# Reading an antibody interface with a 4-vinyl reductase domain protein

The starting design is an antibody Fv that sits across the helices, strands and loops of its target, a 4-vinyl reductase 4VR domain-containing protein.

Target: MKEFTFDELRQIDRTQLGDQVPLELFRAIRLIGMRQGLPLEGKGTTASIGRKIGESLPVTTLDELLHLFAELRIGLPQIVEQSERWMRIAIEDCFCKGLPVMEEKKVCDLEGAFLEGALGKLLGRKVSVRETKCNVCGDEHCEYEVRIYE

Starting design: VH: QVQLQQSGPRLVRPSQTLSLTCAISGDSISRRLVLWSWIRQSPSRGLEWLGRTSYNTKWRNDYAVSVKSRITVNPDTSRNQFTLQLNSVTPEDTALYYCARQSFDVSRGSISYRPYWGQGTLVTVSS VL: QSALTQPASVSGSPGQSITISCTGTSSDVGGFLSVNWYQQHPDKAPKVLLYEVSRRASGVSSRFSGSKSGNTASLTISGLQAEDQADYHCSSFDRNIGRVFGGGTKLTVL

Co-folded model of the target and the binder:
């Protein structure tokens, strides 16, 4: 059975509405559909979806991966600190920017799972990504801790 | 091979602005995900990270809390260099200043680490 | 006052092994893998010896090794040689501050 590739999703012939959808639709899918509509706030399912999407991304370097985040308007990534088996990556202007602050809630787990899936495929190793800061928690940006296992 | 060449005055009077330049050869200041940093060293405080600039889609700066109100790090893509400006200096800002390049290059199956430091510039703050 | 605590000096004889400690807190050394060691000879820039606790930078002898337990990282130099006489610094990422350094350790080879 044929599966879509990420490159096929970029083949767009929407002559009247173009290639953009409003941010609130993405937020609705994420925060109303997945978070409120799935068991356990969608945690396991969101991680599985994010890893699968991350593995599909047509990237060969970390540089290409993080540039693609900006191209897809996921957010504006920056390396906060980097080592061989560990990284801290900030995402500014993340999809959640501007949402109400809710103490101790982090909502950018899908984007973390994109990193996890893409890096794991890129490196051929187990990778874990944990959200450490989020705009919804009152932080200035979203931030992730990346750990790379041998 | 990447090289970092520092320049700037070695004597600055109190209350003035300290300004140093780090010129880059063998790499581009606008290479994505590279951290271009300033670090200083003094007998009283040892090594002290001051701040950095980096590029991914746009320029971002991060500064140490201890100097955040007085520091600016500016990239200059046309000259392939970056600068440190530290305002309102005092004799306690006398130090050996280093610029540095830091990144891990991550590609398919591979991670490489190649740190580079400038030669250092001793800046004295006194009347 | 440095964020990480190192002994001010340490000494050893050629051929011996020595260990330099670097102690922080759960917010830095205890919480992160990004712990580095630097060697600095007089009038030279610091040179990275170890990164990520125990990984040697390119060209660094296997005589240099590193480890971490709790909030303390350690640099061990085995088979001490005269050219190892230098200042040694540690650094760590800190959750609240960014990268922080130890005060440095002067190694004397007797």
């Amino acid at each position: 059975m044929k599966e879509f590739t990420f490159d096929e999703l970029r083949q767009i012939d929407r002559t009247q509405l173009g290639d953009q959808v409003p941010l609130e639709l993405f937020r609705a899918i994420r925060l109303i559909g997945m978070r409120q509509g799935l068991p356990l706030e969608g945690k396991g399912t969101t991680a599985s979806i994010g890893r699968k999407i991350g593995e599909s991304l047509p990237v060969t370097t970390l540089d290409e991966l993080l540039h693609l985040f900006a191209e897809l308007r996921i957010g504006l990534p920056q390396i906060v600190e980097q080592s061989e088996r560990w990284m801290r990556i900030a995402i500014e202007d993340c999809f959640c920017k501007g949402l109400p602050v809710m103490e101790e809630k982090k909502v950018c787990d899908l984007e973390g799972a994109f990193l996890e899936g893409a890096l794991g495929k890129l490196l051929g190793r187990k990778v874990s990504v944990r959200e450490t800061k989020c705009n919804v928690c009152g932080d200035e940006h979203c931030e992730y801790e990346v750990r790379i296992y041998e | 091979q990447v090289q970092l060449q520092q320049s700037g005055p070695r004597l600055v009077r109190p209350s003035q602005t300290l300004s140093l330049t780090c010129a880059i050869s063998g790499d581009s200041i606008s290479r994505r995900l590279v951290l271009w940093s300033w670090i200083r060293q003094s007998p009283s405080r040892g090594l002290e990270w001051l701040g950095r600039t980096s590029y991914n889609t746009k320029w971002r700066n991060d500064y140490a809390v201890s100097v955040k109100s007085r520091i600016t790090v500016n990239p200059d893509t046309s000259r392939n260099q970056f600068t440190l400006q530290l305002n309102s200096v005092t004799p306690e800002d006398t130090a050996l200043y280093y610029c540095a390049r830091q990144s891990f290059d991550v590609s398919r199956g591979s991670i490489s680490y190649r740190p580079y430091w400038g030669q250092g510039t001793l800046v004295t703050v006194s009347s | 006052q440095s964020a990480l605590t190192q002994p001010a000096s340490v000494s050893g004889s050629p051929g011996q092994s020595i260990t330099i400690s670097c102690t922080g807190t759960s917010s830095d050394v205890g919480g992160f893998l990004s712990v580095n060691w630097y060697q600095q000879h007089p009038d030279k820039a610091p040179k990275v010896l170890l990164y990520e606790v125990s990984r040697r930078a390119s060209g660094v002898s296997s005589r240099f090794s590193g480890s971490k337990s709790g909030n303390t990282a350690s640099l061990t130099i085995s088979g001490l040689q005269a050219e190892d006489q230098a200042d040694y610094h540690c650094s760590s990422f800190d959750r609240n501050i960014g990268r922080v350094f130890g005060g440095g350790t002067k190694l004397t080879v007797l």

Numbering is sequential along each chain, and binder residues are marked heavy or light. The heavy chain covers hydrophobic target residues L62, L66, I79 and L123, while the light chain meets target E81, E84, R85 and W86.

All structures and binding outcomes here are computed rather than measured. Each variant is compared with the parent sequence, the best design so far.

## Heavy L35->F + heavy I111->P + light R55->K

Do these substitutions undermine what the parent sequence does well?

Prediction: Yes, they undermine it.

In the parent, heavy L35 touches target I79, heavy I111 touches target E84 and L123, and light R55 forms salt bridges with target E84 and E150. The variant cannot be placed reliably, so no single cause emerges, and it is dropped.

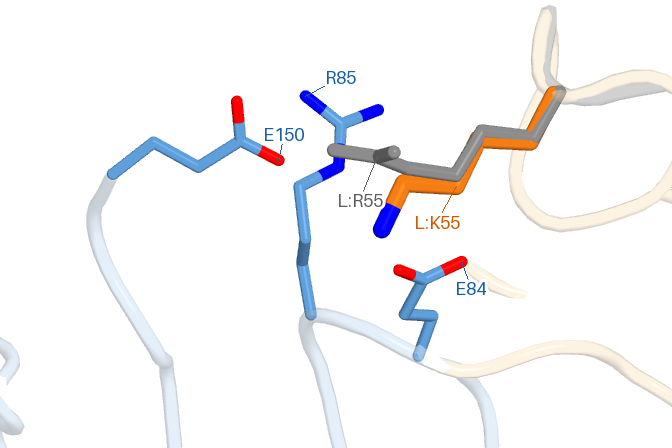
Light R55->K, overlaid on the parent's pose near target E84, R85 and E150, with the old side chain gray, the new one orange and target residues blue. The close-ups each come from a single predicted structure, whose polar contacts are dashed; the discussion ignores those that don't recur across predictions.

## Heavy S107->N

How is binding affected by heavy S107->N?

Prediction: Negatively.

This CDR-H3 serine only grazes target T60, T61, L122 and L123. The larger asparagine may fit poorly, but no dependable model of the complex confirms that. Serine stays.

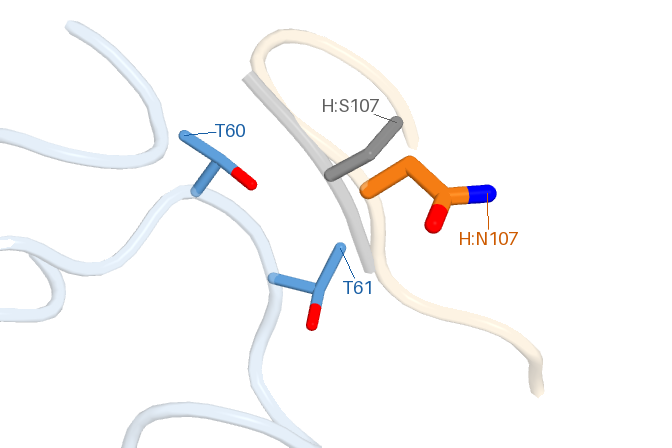
Heavy S107->N beside target T60 and T61.

## Light G31->R

How does light G31->R alter the interaction with the target?

Prediction: The interaction is diminished.

This CDR-L1 glycine has no steady target contact and the variant's placement is uncertain, so contacts do not explain the loss. Glycine is kept.

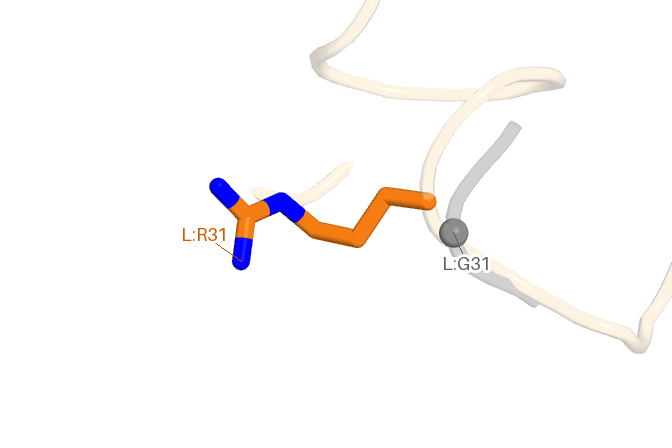
Light G31->R, with no target residue close enough to draw.

## Heavy R60->F + light E52->K + light F93->M

Can I order this variant without worrying about losing binding?

Prediction: No, binding likely drops.

The parent pairs heavy R60 with target E92 and light E52 with target R85, while light F93 rests against target E81 and W86. Removing one charge and reversing another plausibly costs both salt bridges, though the variant has no trustworthy pose. The parent stands.

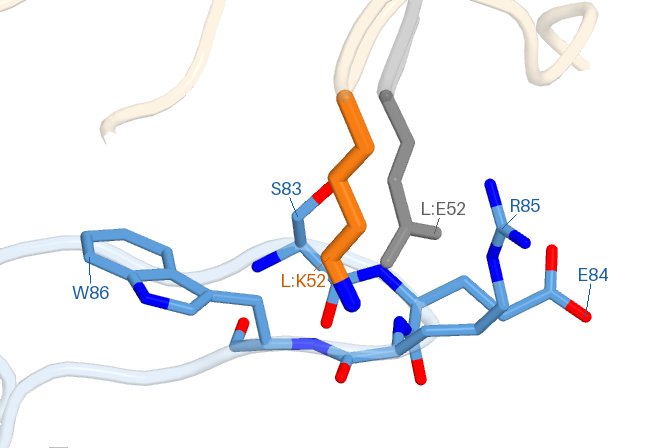
Light E52->K, overlaid on the parent's pose near target S83, E84, R85 and W86.

## Light S34->P

Does light S34->P undermine the parent's hold on the target?

Prediction: No, it builds on it greatly.

Both residues lie against target W86. Proline restricts the backbone and may steady CDR-L1 in a useful shape. Elsewhere, heavy N56 and T57 gain hydrogen bonds to the target backbone at I79 and P77, while light R55 loses its packing against target E84. This becomes the parent sequence.

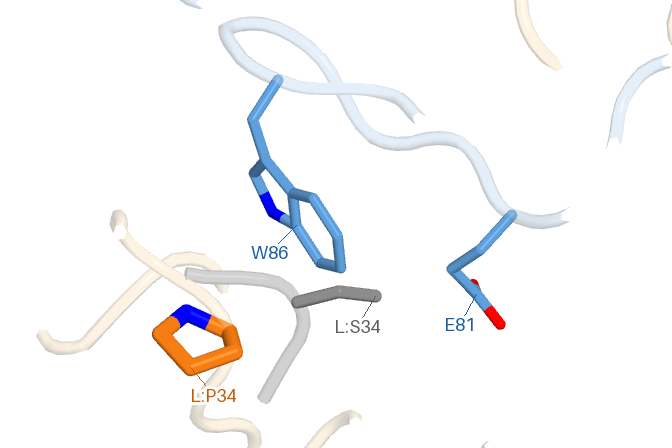
Light S34->P beside target E81 and W86.

## Heavy R32->N

What does heavy R32->N do to binding?

Prediction: It weakens it sharply.

This CDR-H1 arginine forms a salt bridge with target D63 and a hydrogen bond to target H67. Asparagine may suit this helix poorly, but without a credible pose, charge cannot be separated from shape. The parent is unchanged.

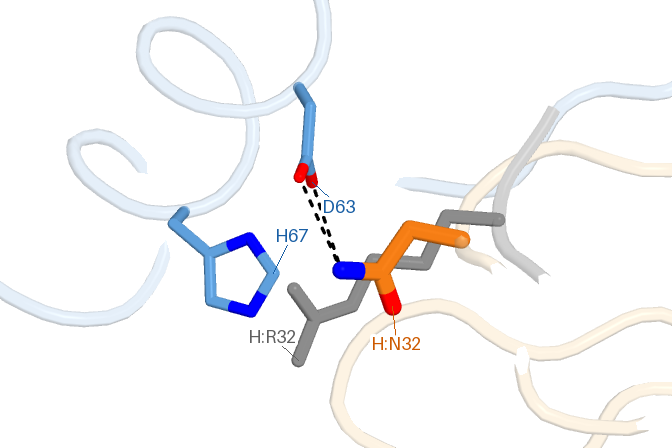
Heavy R32->N beside target D63 and H67.

## Heavy K58->N + heavy F104->L + heavy Y113->P

How do these substitutions alter the interaction?

Prediction: It is probably diminished.

Heavy N58 keeps a backbone hydrogen bond to target Q78 but lacks lysine's salt bridge with target E92. Heavy L104 still meets target S83, E84 and M87, and heavy P113 touches target E84. The lost charge pair and fewer neighboring CDR-H2 contacts may outweigh the gains. None is carried forward.

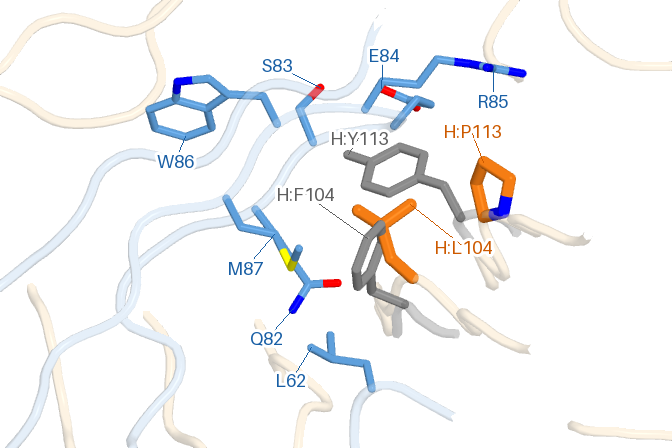
Heavy F104->L + heavy Y113->P near target Q82, S83, E84 and M87.

## Heavy L33->Y + heavy V106->K + light F32->K + light Y51->N

Could I order this combination and expect to keep binding?

Prediction: No, binding likely drops steeply.

Heavy L33 and V106 both contact target L62, light F32 lies against target W86, and light Y51 hydrogen-bonds to target E84. Charged lysines probably suit such nonpolar contacts badly, although the variant has no reliable placement to inspect. It is set aside.

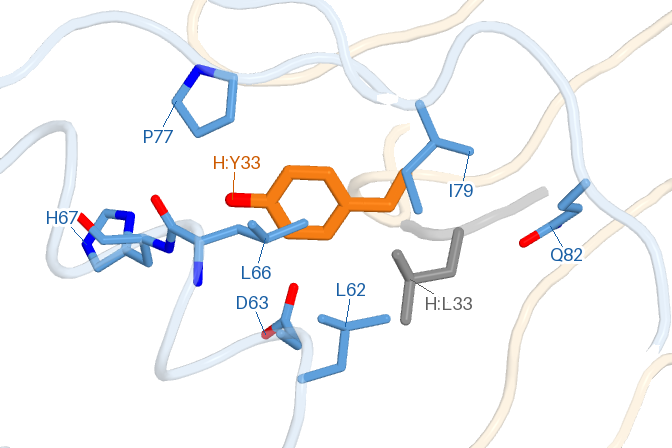
Heavy L33->Y near target L62, D63, L66 and I79.

## Heavy V106->I

Does heavy V106->I undermine what the parent already achieves?

Prediction: Yes, it does.

Isoleucine keeps valine's backbone hydrogen bond to target L62 and its packing with target L62 and L123, and also reaches target M87. Added contact need not help: this CDR-H3 site may have little spare room. Valine remains.

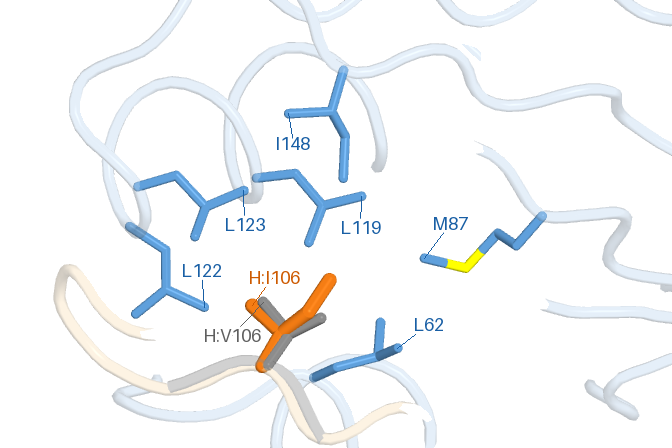
Heavy V106->I among target L62, M87 and L123.

## Heavy L35->F + heavy G109->A + heavy Y113->R

How is binding affected by this trio?

Prediction: Very negatively.

Heavy L35 rests on target I79, whereas heavy G109 and Y113 only brush the target. Both variants containing heavy L35->F lack a convincing pose, which suggests crowding by the ring, though neither isolates it. The parent is retained.

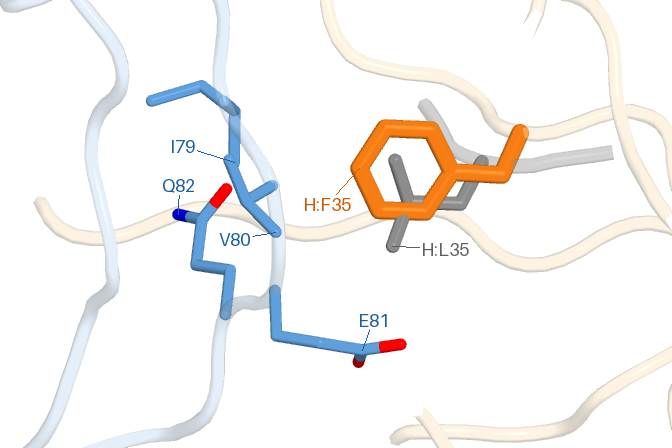
Heavy L35->F beside target I79, V80, E81 and Q82.

## Heavy N56->L + heavy F104->V + heavy V106->A + light L33->V

How does this set change the interaction?

Prediction: The interaction is enhanced.

In CDR-H2, heavy L56 trades a hydrogen bond to the target I79 backbone for nonpolar packing with target L66 and P77. The other three side chains shrink yet keep some contacts: heavy V104 with target Q82 and S83, heavy A106 with target L62, and light V33 with target W86. New packing or reduced crowding could explain the gain. All four enter the parent sequence.

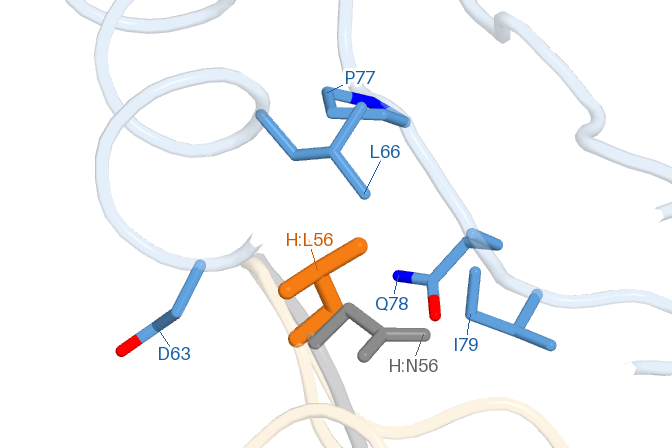
Heavy N56->L near target L66, P77, Q78 and I79.

## Heavy R32->H + heavy T57->S + heavy I111->P + light R55->K

Can I order these substitutions without risking binding?

Prediction: No, binding likely falls.

Heavy H32 replaces the salt bridge to target D63 with a hydrogen bond, while light K55 preserves the bridge to target E84. Heavy S57 loses target P77, heavy P111 loses steady contact, and heavy L33 and L35 no longer pack against target I79. Thinner packing may be responsible. The variant is discarded.

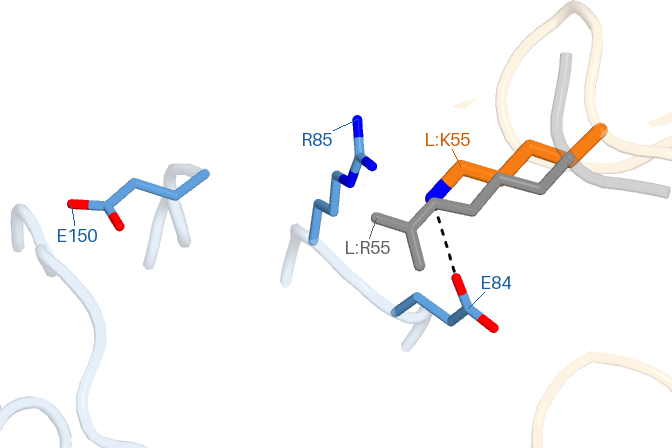
Light R55->K beside target E84, R85 and E150.

## Heavy R32->S + heavy R108->K + light R95->Y

Does this combination undermine the parent's strengths?

Prediction: No, it builds on them.

In CDR-L3, light Y95 packs against target R88, plausibly a better partner than a like-charged arginine. Heavy S32 hydrogen-bonds to target D63, so that salt bridge is dispensable in this setting. Heavy K108 stays peripheral. Credit cannot be divided, and all three are carried forward.

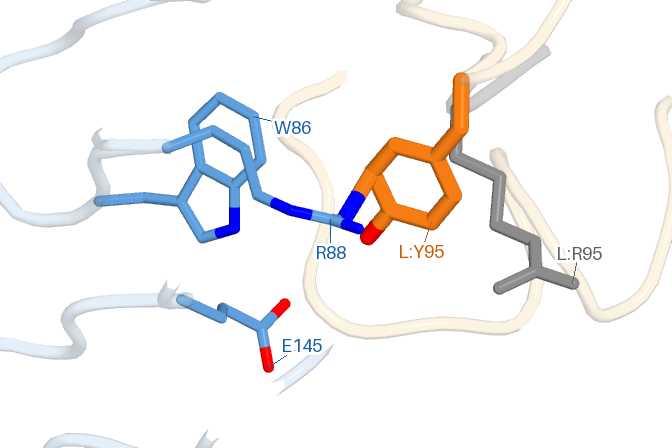
Light R95->Y near target W86, R88 and E145.

## Heavy R60->E + heavy Q102->R + heavy S103->Q + light V33->L

How does binding respond to these substitutions?

Prediction: It suffers badly.

Heavy E60 turns a salt bridge with target E92 into a meeting of negative charges, a likely penalty. Heavy R102 exchanges hydrogen bonds to target E81 and Q82 for a salt bridge with the former, and heavy L33 loses target I79 and Q82. Contacts at heavy Q103 and light L33 change little. The parent stays.

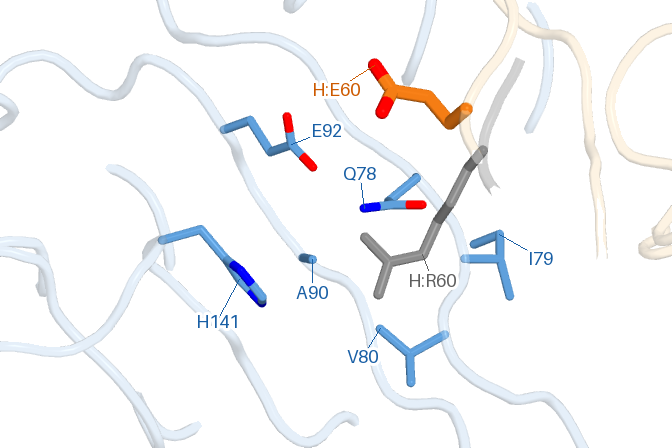
Heavy R60->E near target Q78 and E92.

## What the target wants from a binder

The best design, predicted to bind far better than the start, carries heavy R32->S + heavy N56->L + heavy F104->V + heavy V106->A + heavy R108->K + light L33->V + light S34->P + light R95->Y.

Final design: VH: QVQLQQSGPRLVRPSQTLSLTCAISGDSISRSLVLWSWIRQSPSRGLEWLGRTSYLTKWRNDYAVSVKSRITVNPDTSRNQFTLQLNSVTPEDTALYYCARQSVDASKGSISYRPYWGQGTLVTVSS VL: QSALTQPASVSGSPGQSITISCTGTSSDVGGFVPVNWYQQHPDKAPKVLLYEVSRRASGVSSRFSGSKSGNTASLTISGLQAEDQADYHCSSFDYNIGRVFGGGTKLTVL

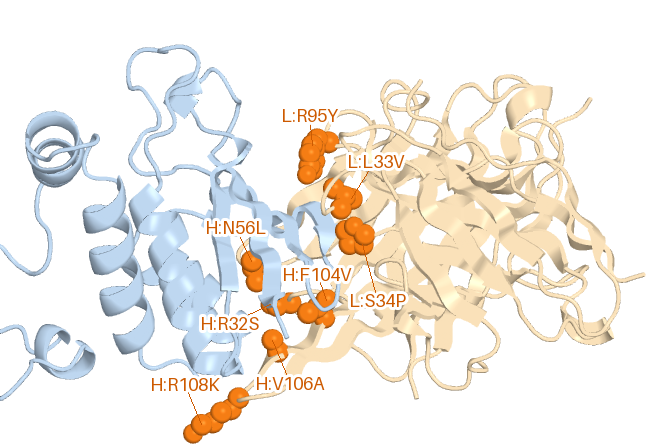
The final complex, with the target pale blue, the binder pale orange and side chains that differ from the start as orange spheres.

The predictions most clearly favor proline at light 34, against target W86. With less certainty, because the substitutions came in groups, they favor leucine at heavy 56, compact nonpolar residues at heavy 104 and 106, and tyrosine at light 95. Heavy 32 accepts arginine or, in combination, serine opposite target D63.

The favored designs keep heavy L33 and L35 on target I79, and aromatic light F32 and F93 around target W86. They also keep complementary charges: heavy K58 and R60 for target E92, light E52 for target R85, and light R55 for target E84.

The predictions argue against asparagine at heavy 32 or 107, arginine at light 31 and isoleucine at heavy 106. More tentatively, they disfavor phenylalanine at heavy 35, proline at heavy 111, lysine at nonpolar contacts, and reversed charges at heavy 60 or light 52.